Mutating an antibody Fv against a head-tail connector protein

The target is a head-tail connector protein: MNMYIDYEFYSALGGEIPQDEFNKYAIRATKYIDYNTFNRIEEVTEEIKIATCEIADLIYKSNLEGNKEVQSESIGSHSVTYSTNNKTIEQKAYDILKMYLDSDLLYRGV

The starting Fv, numbered sequentially along each chain, is: VH: QVQLVQSGAEVKKPGASVKVSCKASGYNFIKYATNWMRQAPGQGLEWMGWILLFENSAKYADKFQGRVTFTLDTSISTAYMELSRLRSDDTAVYYCARGLMPIGDLAYWGQGTLVTVSS VL: DVVMTQSPLSLPVTLGQPASISCRSSQSVVSGDGKNELHWYLQKPGQSPQLLIYKASNRASGVPDRFSGSGSGTDFTLKISRVEAEDVGVYYCMQSLNLTFTFGQGTKLEIK

This is the structural model for those sequences.
Amino acid sequence: MNMYIDYEFYSALGGEIPQDEFNKYAIRATKYIDYNTFNRIEEVTEEIKIATCEIADLIYKSNLEGNKEVQSESIGSHSVTYSTNNKTIEQKAYDILKMYLDSDLLYRGV
Amino acid sequence: QVQLVQSGAEVKKPGASVKVSCKASGYNFIKYATNWMRQAPGQGLEWMGWILLFENSAKYADKFQGRVTFTLDTSISTAYMELSRLRSDDTAVYYCARGLMPIGDLAYWGQGTLVTVSS
Amino acid sequence: DVVMTQSPLSLPVTLGQPASISCRSSQSVVSGDGKNELHWYLQKPGQSPQLLIYKASNRASGVPDRFSGSGSGTDFTLKISRVEAEDVGVYYCMQSLNLTFTFGQGTKLEIK
Repeated sequence: MNMYIDYEFYSALGGEIPQDEFNKYAIRATKYIDYNTFNRIEEVTEEIKIATCEIADLIYKSNLEGNKEVQSESIGSHSVTYSTNNKTIEQKAYDILKMYLDSDLLYRGV
Repeated sequence: QVQLVQSGAEVKKPGASVKVSCKASGYNFIKYATNWMRQAPGQGLEWMGWILLFENSAKYADKFQGRVTFTLDTSISTAYMELSRLRSDDTAVYYCARGLMPIGDLAYWGQGTLVTVSS
Repeated sequence: DVVMTQSPLSLPVTLGQPASISCRSSQSVVSGDGKNELHWYLQKPGQSPQLLIYKASNRASGVPDRFSGSGSGTDFTLKISRVEAEDVGVYYCMQSLNLTFTFGQGTKLEIK
């Protein structure tokens, strides 16, 4: 299974990724979840689908903000303040996983 | 210990607006959509829509699009439903509910709020 | 839009006898992951609705095992093996496919 969500579900939830870009971000979100759950997912629950949608949106918006940040670097020191105070995308995505997934899926074991 | 406690009964005139509150407790409020339903006297259940914090996403049933607005106040774990341009056929009991799943299967219901619209 | 049709709309039963309620959808309510997005509710007189069965056949917490749900696709059935006085009320099916919800008209169960 390449993706935990399809575009119909994502769009019904109000996601903002254009249809022609959706698969790229849905696949990346799915891989992120599989990596952090150690491939333990056997049933795709609604929680997993919503987490996948949120992570896909996070990656997409971060890509757009990264483009804006590159443009604003030519303007000067204003962007420095933002970069010192933000969680990483990986930290934000993991927070999403903790909100929706059972701790048993996220347990790292010995 | 999941609880949804709604605001009290309201009496309104045609053309007014009403805002019903739904205070949640006993769960992670931002994880779950709040659904809104209504039931006219002696009639069946009618779904109005839901709101979820994710991207401030709200879905409205077509019948109510343009007259209903859902909002959240996450600081007090409270959802709101506002219905404008009230008509006499908007007289109903209004319910909030949350599912077992974040949006799905409406497991926990508020006590209902009677809204009466009369001239 | 998915239309949900219940039958019967009125169901008088003798105490201790079985009861059966049918729900039919105008189109399949099977999601892309193969699950039936069909749920059953009971509204007792003067009360809020309560969930009985979710995803066609799963009993909600605290629901007696005399309640069972079956069916798939477009045809669904709620069965009560032995009706008790506390089962009086209006039964609703509801579909949730594509995160939009539609209730059936309701079936009023009464003890005759």

None of these binders has been made or tested, so every structure and binding effect is a prediction.

The first mutant is heavy-chain Ser57Val + Met101Arg. Ser57 hydrogen-bonds to the backbone of target Leu13, and Met101, in CDR-H3, rests against target Glu46. Checked in silico, the pair looks like an upgrade and becomes the parent, the design that further mutations build on. Val57 only grazes Leu13, but Arg101 keeps the Glu46 packing and adds a salt bridge, a plausible source of the gain, though neither mutation is tried alone. Heavy-chain Phe54 also shifts toward target Ile96, Met99 and Tyr100.

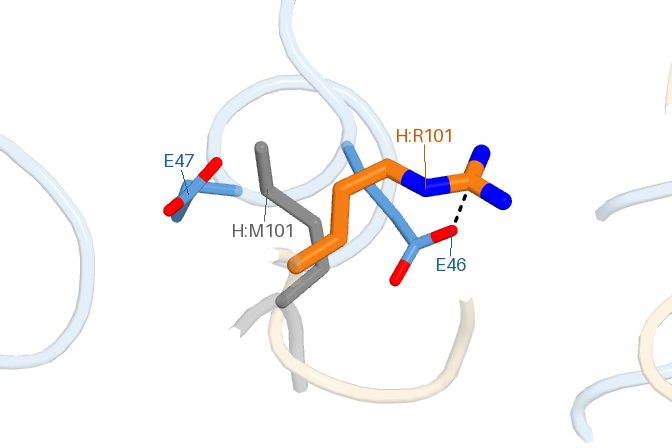
Heavy-chain Met101Arg beside target Glu46 and Glu47, with the old side chain gray, the new one orange and target residues blue. The close-ups each come from a single predicted structure, whose polar contacts are dashed; a bond that most other predictions lack is treated as absent in the text.

Next is heavy-chain Phe54Tyr + light-chain Asp33Ser. Phe54 lies against target Glu54, Ile96, Met99 and Tyr100, while Asp33 forms a salt bridge with target Lys49. Once these mutations are in the sequence, predicted affinity is far lower, so the parent stays. No reliable binding arrangement emerges. Losing the charge pair or burying a new hydroxyl could be responsible.

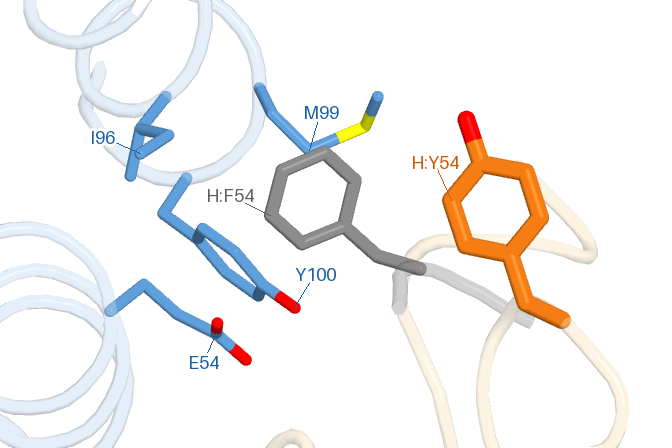
Heavy-chain Phe54Tyr, laid onto the parent's pose, with target Glu54, Ile96, Met99 and Tyr100.

Light-chain Gly32Asn + Leu99Gly changes a CDR-L1 glycine that brushes target Asp6 and a CDR-L3 leucine nestled against target Phe9, Ala12 and Leu13. For binding, the pair is predicted to be severely detrimental and is dropped. The mutant cannot be placed with confidence. Glycine has no side chain to cover that hydrophobic helix face, making Leu99Gly the likelier culprit.

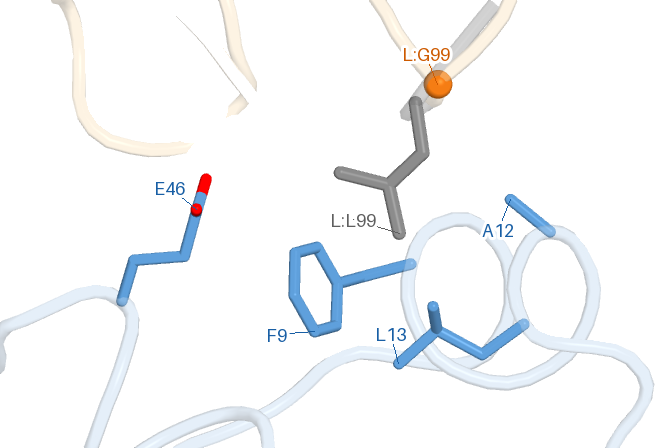
Light-chain Leu99Gly with target Phe9, Ala12, Leu13 and Glu46.

Heavy-chain Trp50Ser + Arg101Lys comes together with light-chain Gly32Ala + Leu99Asp. Trp50 and Gly32 hardly reach the target, whereas Arg101 pairs with target Glu46 and Leu99 covers the hydrophobic face. When binding is modelled, this mutant binds much less strongly than the parent and is discarded. Its pose is uncertain, but putting a carboxylate against nonpolar side chains is probably costly.

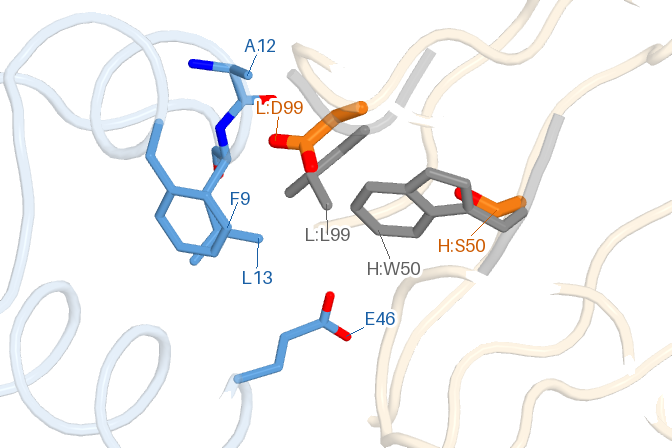
Light-chain Leu99Asp and heavy-chain Trp50Ser, laid onto the parent's pose, with target Phe9, Ala12, Leu13 and Glu46.

Heavy-chain Lys59Gln replaces a CDR-H2 lysine that hydrogen-bonds to the backbone of target Ala12. It is expected to leave the Fv less able to bind and is not kept. Glutamine preserves that bond, so the cost may be indirect: light-chain Leu99 loses its packing with target Ala12, as does heavy-chain Phe54 with target Ile96.

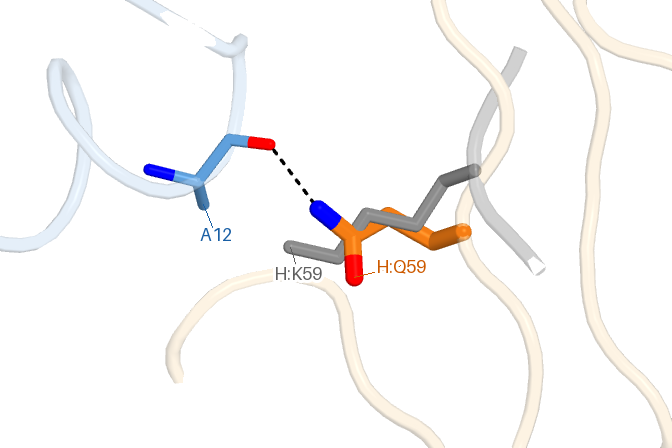
Heavy-chain Lys59Gln with target Ala12.

Heavy-chain Glu55Arg reverses the charge of a CDR-H2 residue lying against target Glu54. In silico it looks like an upgrade, and it joins the parent. Arg55 forms salt bridges with target Glu54 and Asp57, hydrogen-bonds to the Leu13 backbone and touches Ile50 and Cys53. Turning repulsion into attraction along this acidic helix likely explains the gain.

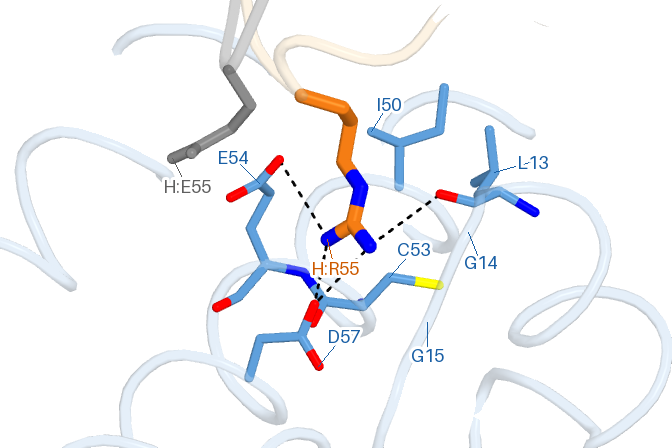
Heavy-chain Glu55Arg with target residues including Leu13, Ile50, Cys53, Glu54 and Asp57.

Heavy-chain Gly104Thr adds a side chain where the glycine only skims target Glu46. With it in the sequence, computed affinity is higher, and it is carried forward. Thr104 hydrogen-bonds to Glu46, and neighbouring heavy-chain Ile103 settles against target Ile50, suggesting a snugger fit for CDR-H3.

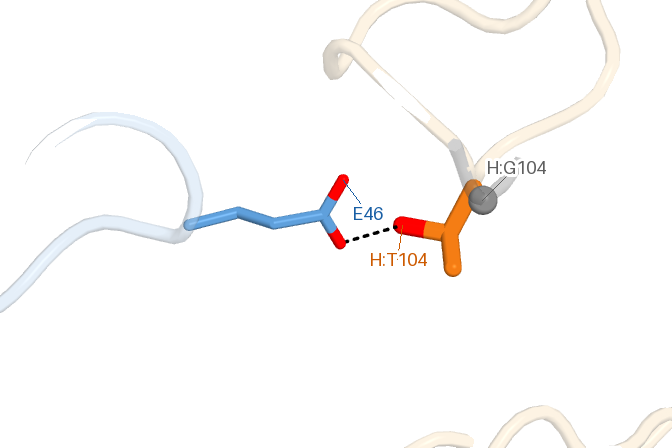
Heavy-chain Gly104Thr with target Glu46.

The next mutant combines heavy-chain Leu52Tyr + Phe54Pro + Arg101Ala with light-chain Gly32Phe. Leu52 grazes target Leu13 and Tyr100, Phe54 covers the patch around target Met99, Arg101 pairs with target Glu46, and Gly32 has no lasting contact. For binding, the set is predicted to be beneficial, and all four enter the parent.

Tyr52 now leans on target Ile50, and Phe32 spreads across target Met3, Tyr4, Ile5 and Asp6, while light-chain Asp33 and Lys35 gain contacts with target Val44. Pro54 hardly touches the target, and Ala101 meets Glu46 without a salt bridge. The new aromatic packing may outweigh those losses, but no single mutation can take the credit.

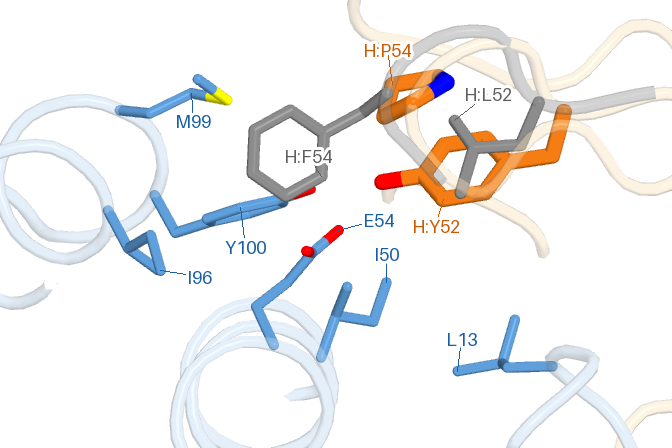
Heavy-chain Leu52Tyr + Phe54Pro with target Leu13, Ile50, Glu54, Ile96, Met99 and Tyr100.

Heavy-chain Thr104Val swaps the hydroxyl that bonds to target Glu46 for a methyl group. In the model, the mutant binds about as strongly as the parent, which is retained. Valine keeps the packing and the backbone hydrogen bond to Glu46, so the hydroxyl appears dispensable.

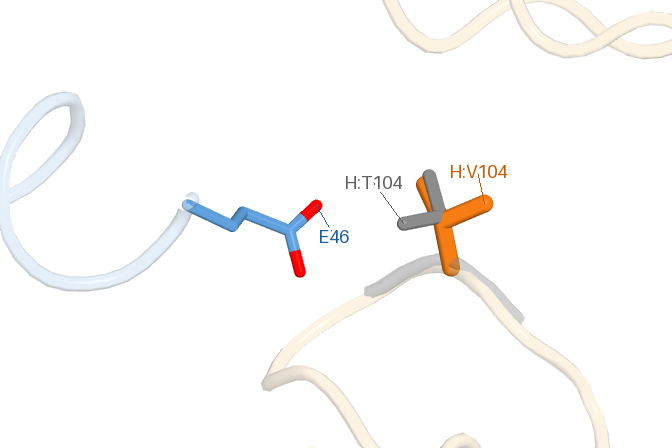
Heavy-chain Thr104Val with target Glu46.

Heavy-chain Thr104Asn + light-chain Asn98Ser alters the same threonine and a CDR-L3 residue resting on target Glu8. The pair is expected to leave the Fv about as able to bind and is not adopted. Ser98 still meets Glu8, and Asn104 keeps only the backbone bond to target Glu46, which may be the contact that matters most at this position.

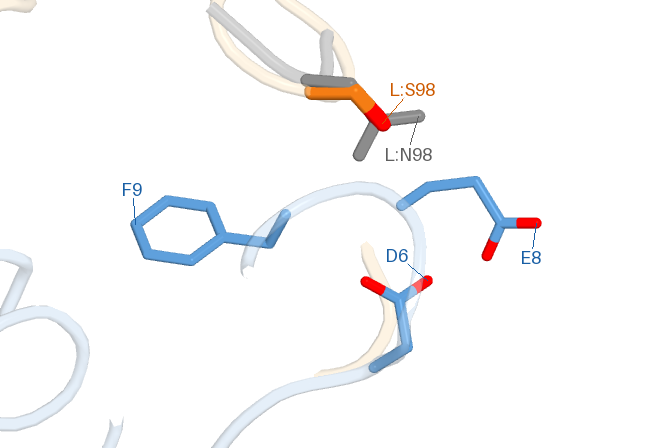
Light-chain Asn98Ser with target Asp6, Glu8 and Phe9.

Heavy-chain Lys59Leu + light-chain Lys35Tyr removes two positive charges. Lys59 now only brushes target Ala12, while Lys35 forms a salt bridge with target Glu43 and hydrogen-bonds to the Val44 backbone. Checked in silico, this looks like a wash, and the parent stands. Leu59 makes no stable contact. Tyr35 keeps the backbone bond and lies against Glu43 and Val44, perhaps offsetting the lost salt bridge.

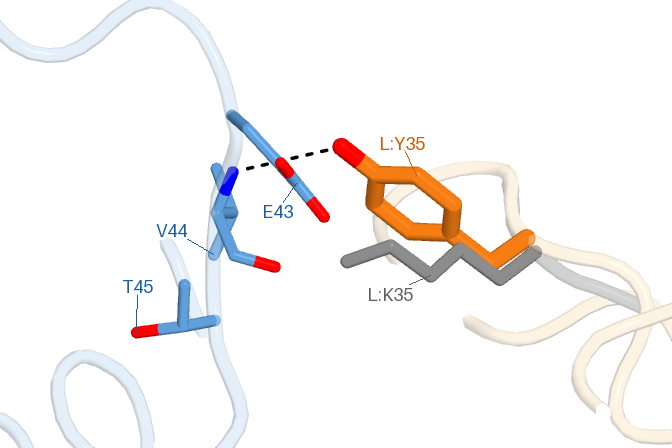
Light-chain Lys35Tyr with target Glu43, Val44 and Thr45.

Heavy-chain Ala101Lys is combined with light-chain Asp33Trp + Lys35Arg + Leu99Trp. Ala101 touches target Glu46, Asp33 and Lys35 pair with target Lys49 and Glu43, and Leu99 covers target Phe9, Ala12 and Leu13. Once all four are in place, predicted affinity is far lower, and the mutant is set aside.

Yet contacts are plentiful. Lys101 pairs with target Glu47, Arg35 keeps the Glu43 bridge, and Trp33 packs widely around the target's N-terminus. However, the Lys49 salt bridge and Val44 backbone bond are gone, and Trp99 loses Leu13. Extra bulk seems a poor substitute for these specific interactions.

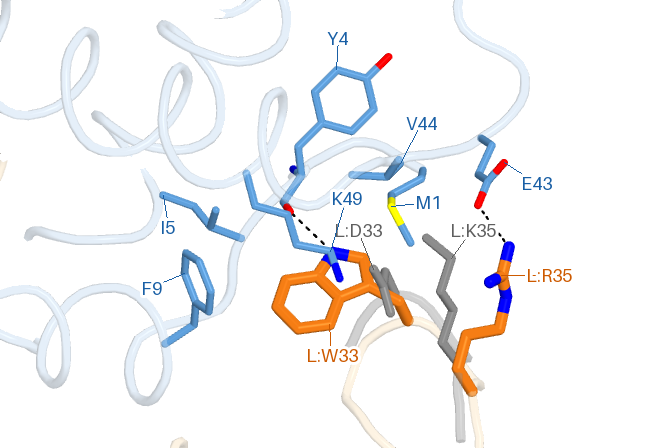
Light-chain Asp33Trp + Lys35Arg with target Met1, Tyr4, Ile5, Phe9, Glu43, Val44 and Lys49.

Light-chain Glu37Asp shortens a CDR-L1 side chain that just reaches target Lys49. For binding, it is predicted to be roughly neutral and is left out. Asp37 has no steady contact, suggesting that the glutamate contributes little.

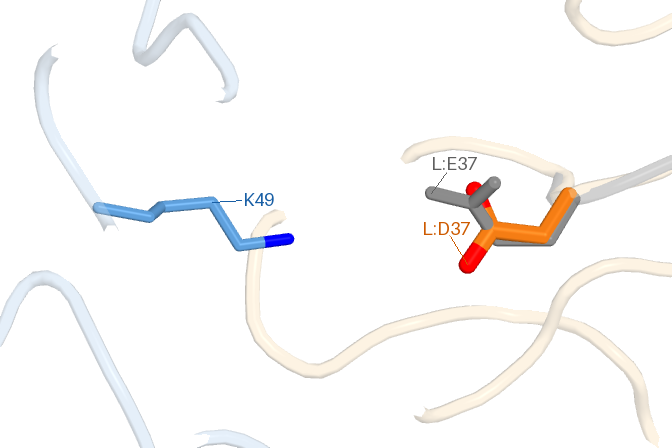
Light-chain Glu37Asp with target Lys49.

Light-chain Phe32Ile replaces the ring lying across target Met3 through Asp6. The mutant is computed to bind about as strongly as the parent, which stays. Isoleucine loses Tyr4 but keeps Met3, Ile5 and Asp6, so a sizeable hydrophobic side chain seems sufficient.

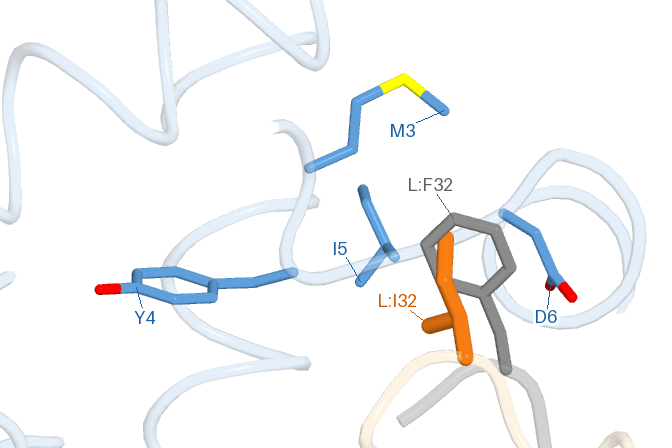
Light-chain Phe32Ile with target Met3, Tyr4, Ile5 and Asp6.

The best design, predicted to bind far better than the start, carries heavy-chain Leu52Tyr + Phe54Pro + Glu55Arg + Ser57Val + Met101Ala + Gly104Thr and light-chain Gly32Phe: VH: QVQLVQSGAEVKKPGASVKVSCKASGYNFIKYATNWMRQAPGQGLEWMGWIYLPRNVAKYADKFQGRVTFTLDTSISTAYMELSRLRSDDTAVYYCARGLAPITDLAYWGQGTLVTVSS VL: DVVMTQSPLSLPVTLGQPASISCRSSQSVVSFDGKNELHWYLQKPGQSPQLLIYKASNRASGVPDRFSGSGSGTDFTLKISRVEAEDVGVYYCMQSLNLTFTFGQGTKLEIK

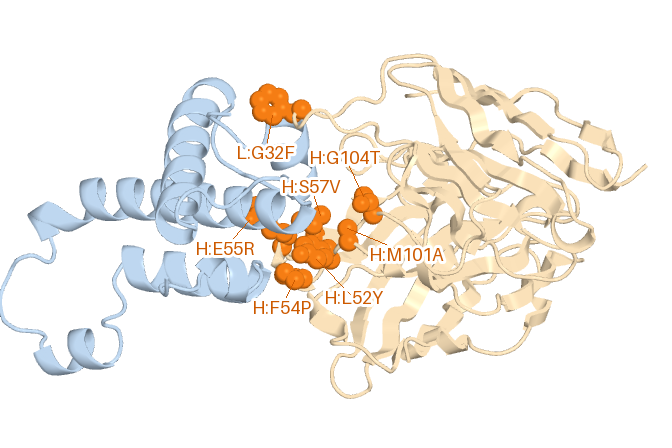
The final complex, with the target pale blue, the binder pale orange and side chains that differ from the start as orange spheres.

On the heavy chain, the predictions favor arginine at position 55, facing target Glu54 and Asp57, and a CDR-H3 that holds target Glu46 through backbone hydrogen bonds from positions 103 and 104. Threonine at 104 beats glycine, and valine does about as well. Heavy-chain Tyr52 and Pro102 cover target Ile50, and in this setting position 54 needs no ring and position 101 no charge.

On the light chain, they favor phenylalanine or isoleucine at 32 against the target's N-terminal loop, aspartate at 33 opposite target Lys49, and leucine at 99 on target Phe9, Ala12 and Leu13. Positions 35, 37 and 98 appear more tolerant. The predictions argue against an acid at heavy-chain 55, glutamine at heavy-chain 59, and replacing light-chain Asp33 or Leu99. Every mutant that changes either of those last two fares far worse, though always alongside other mutations.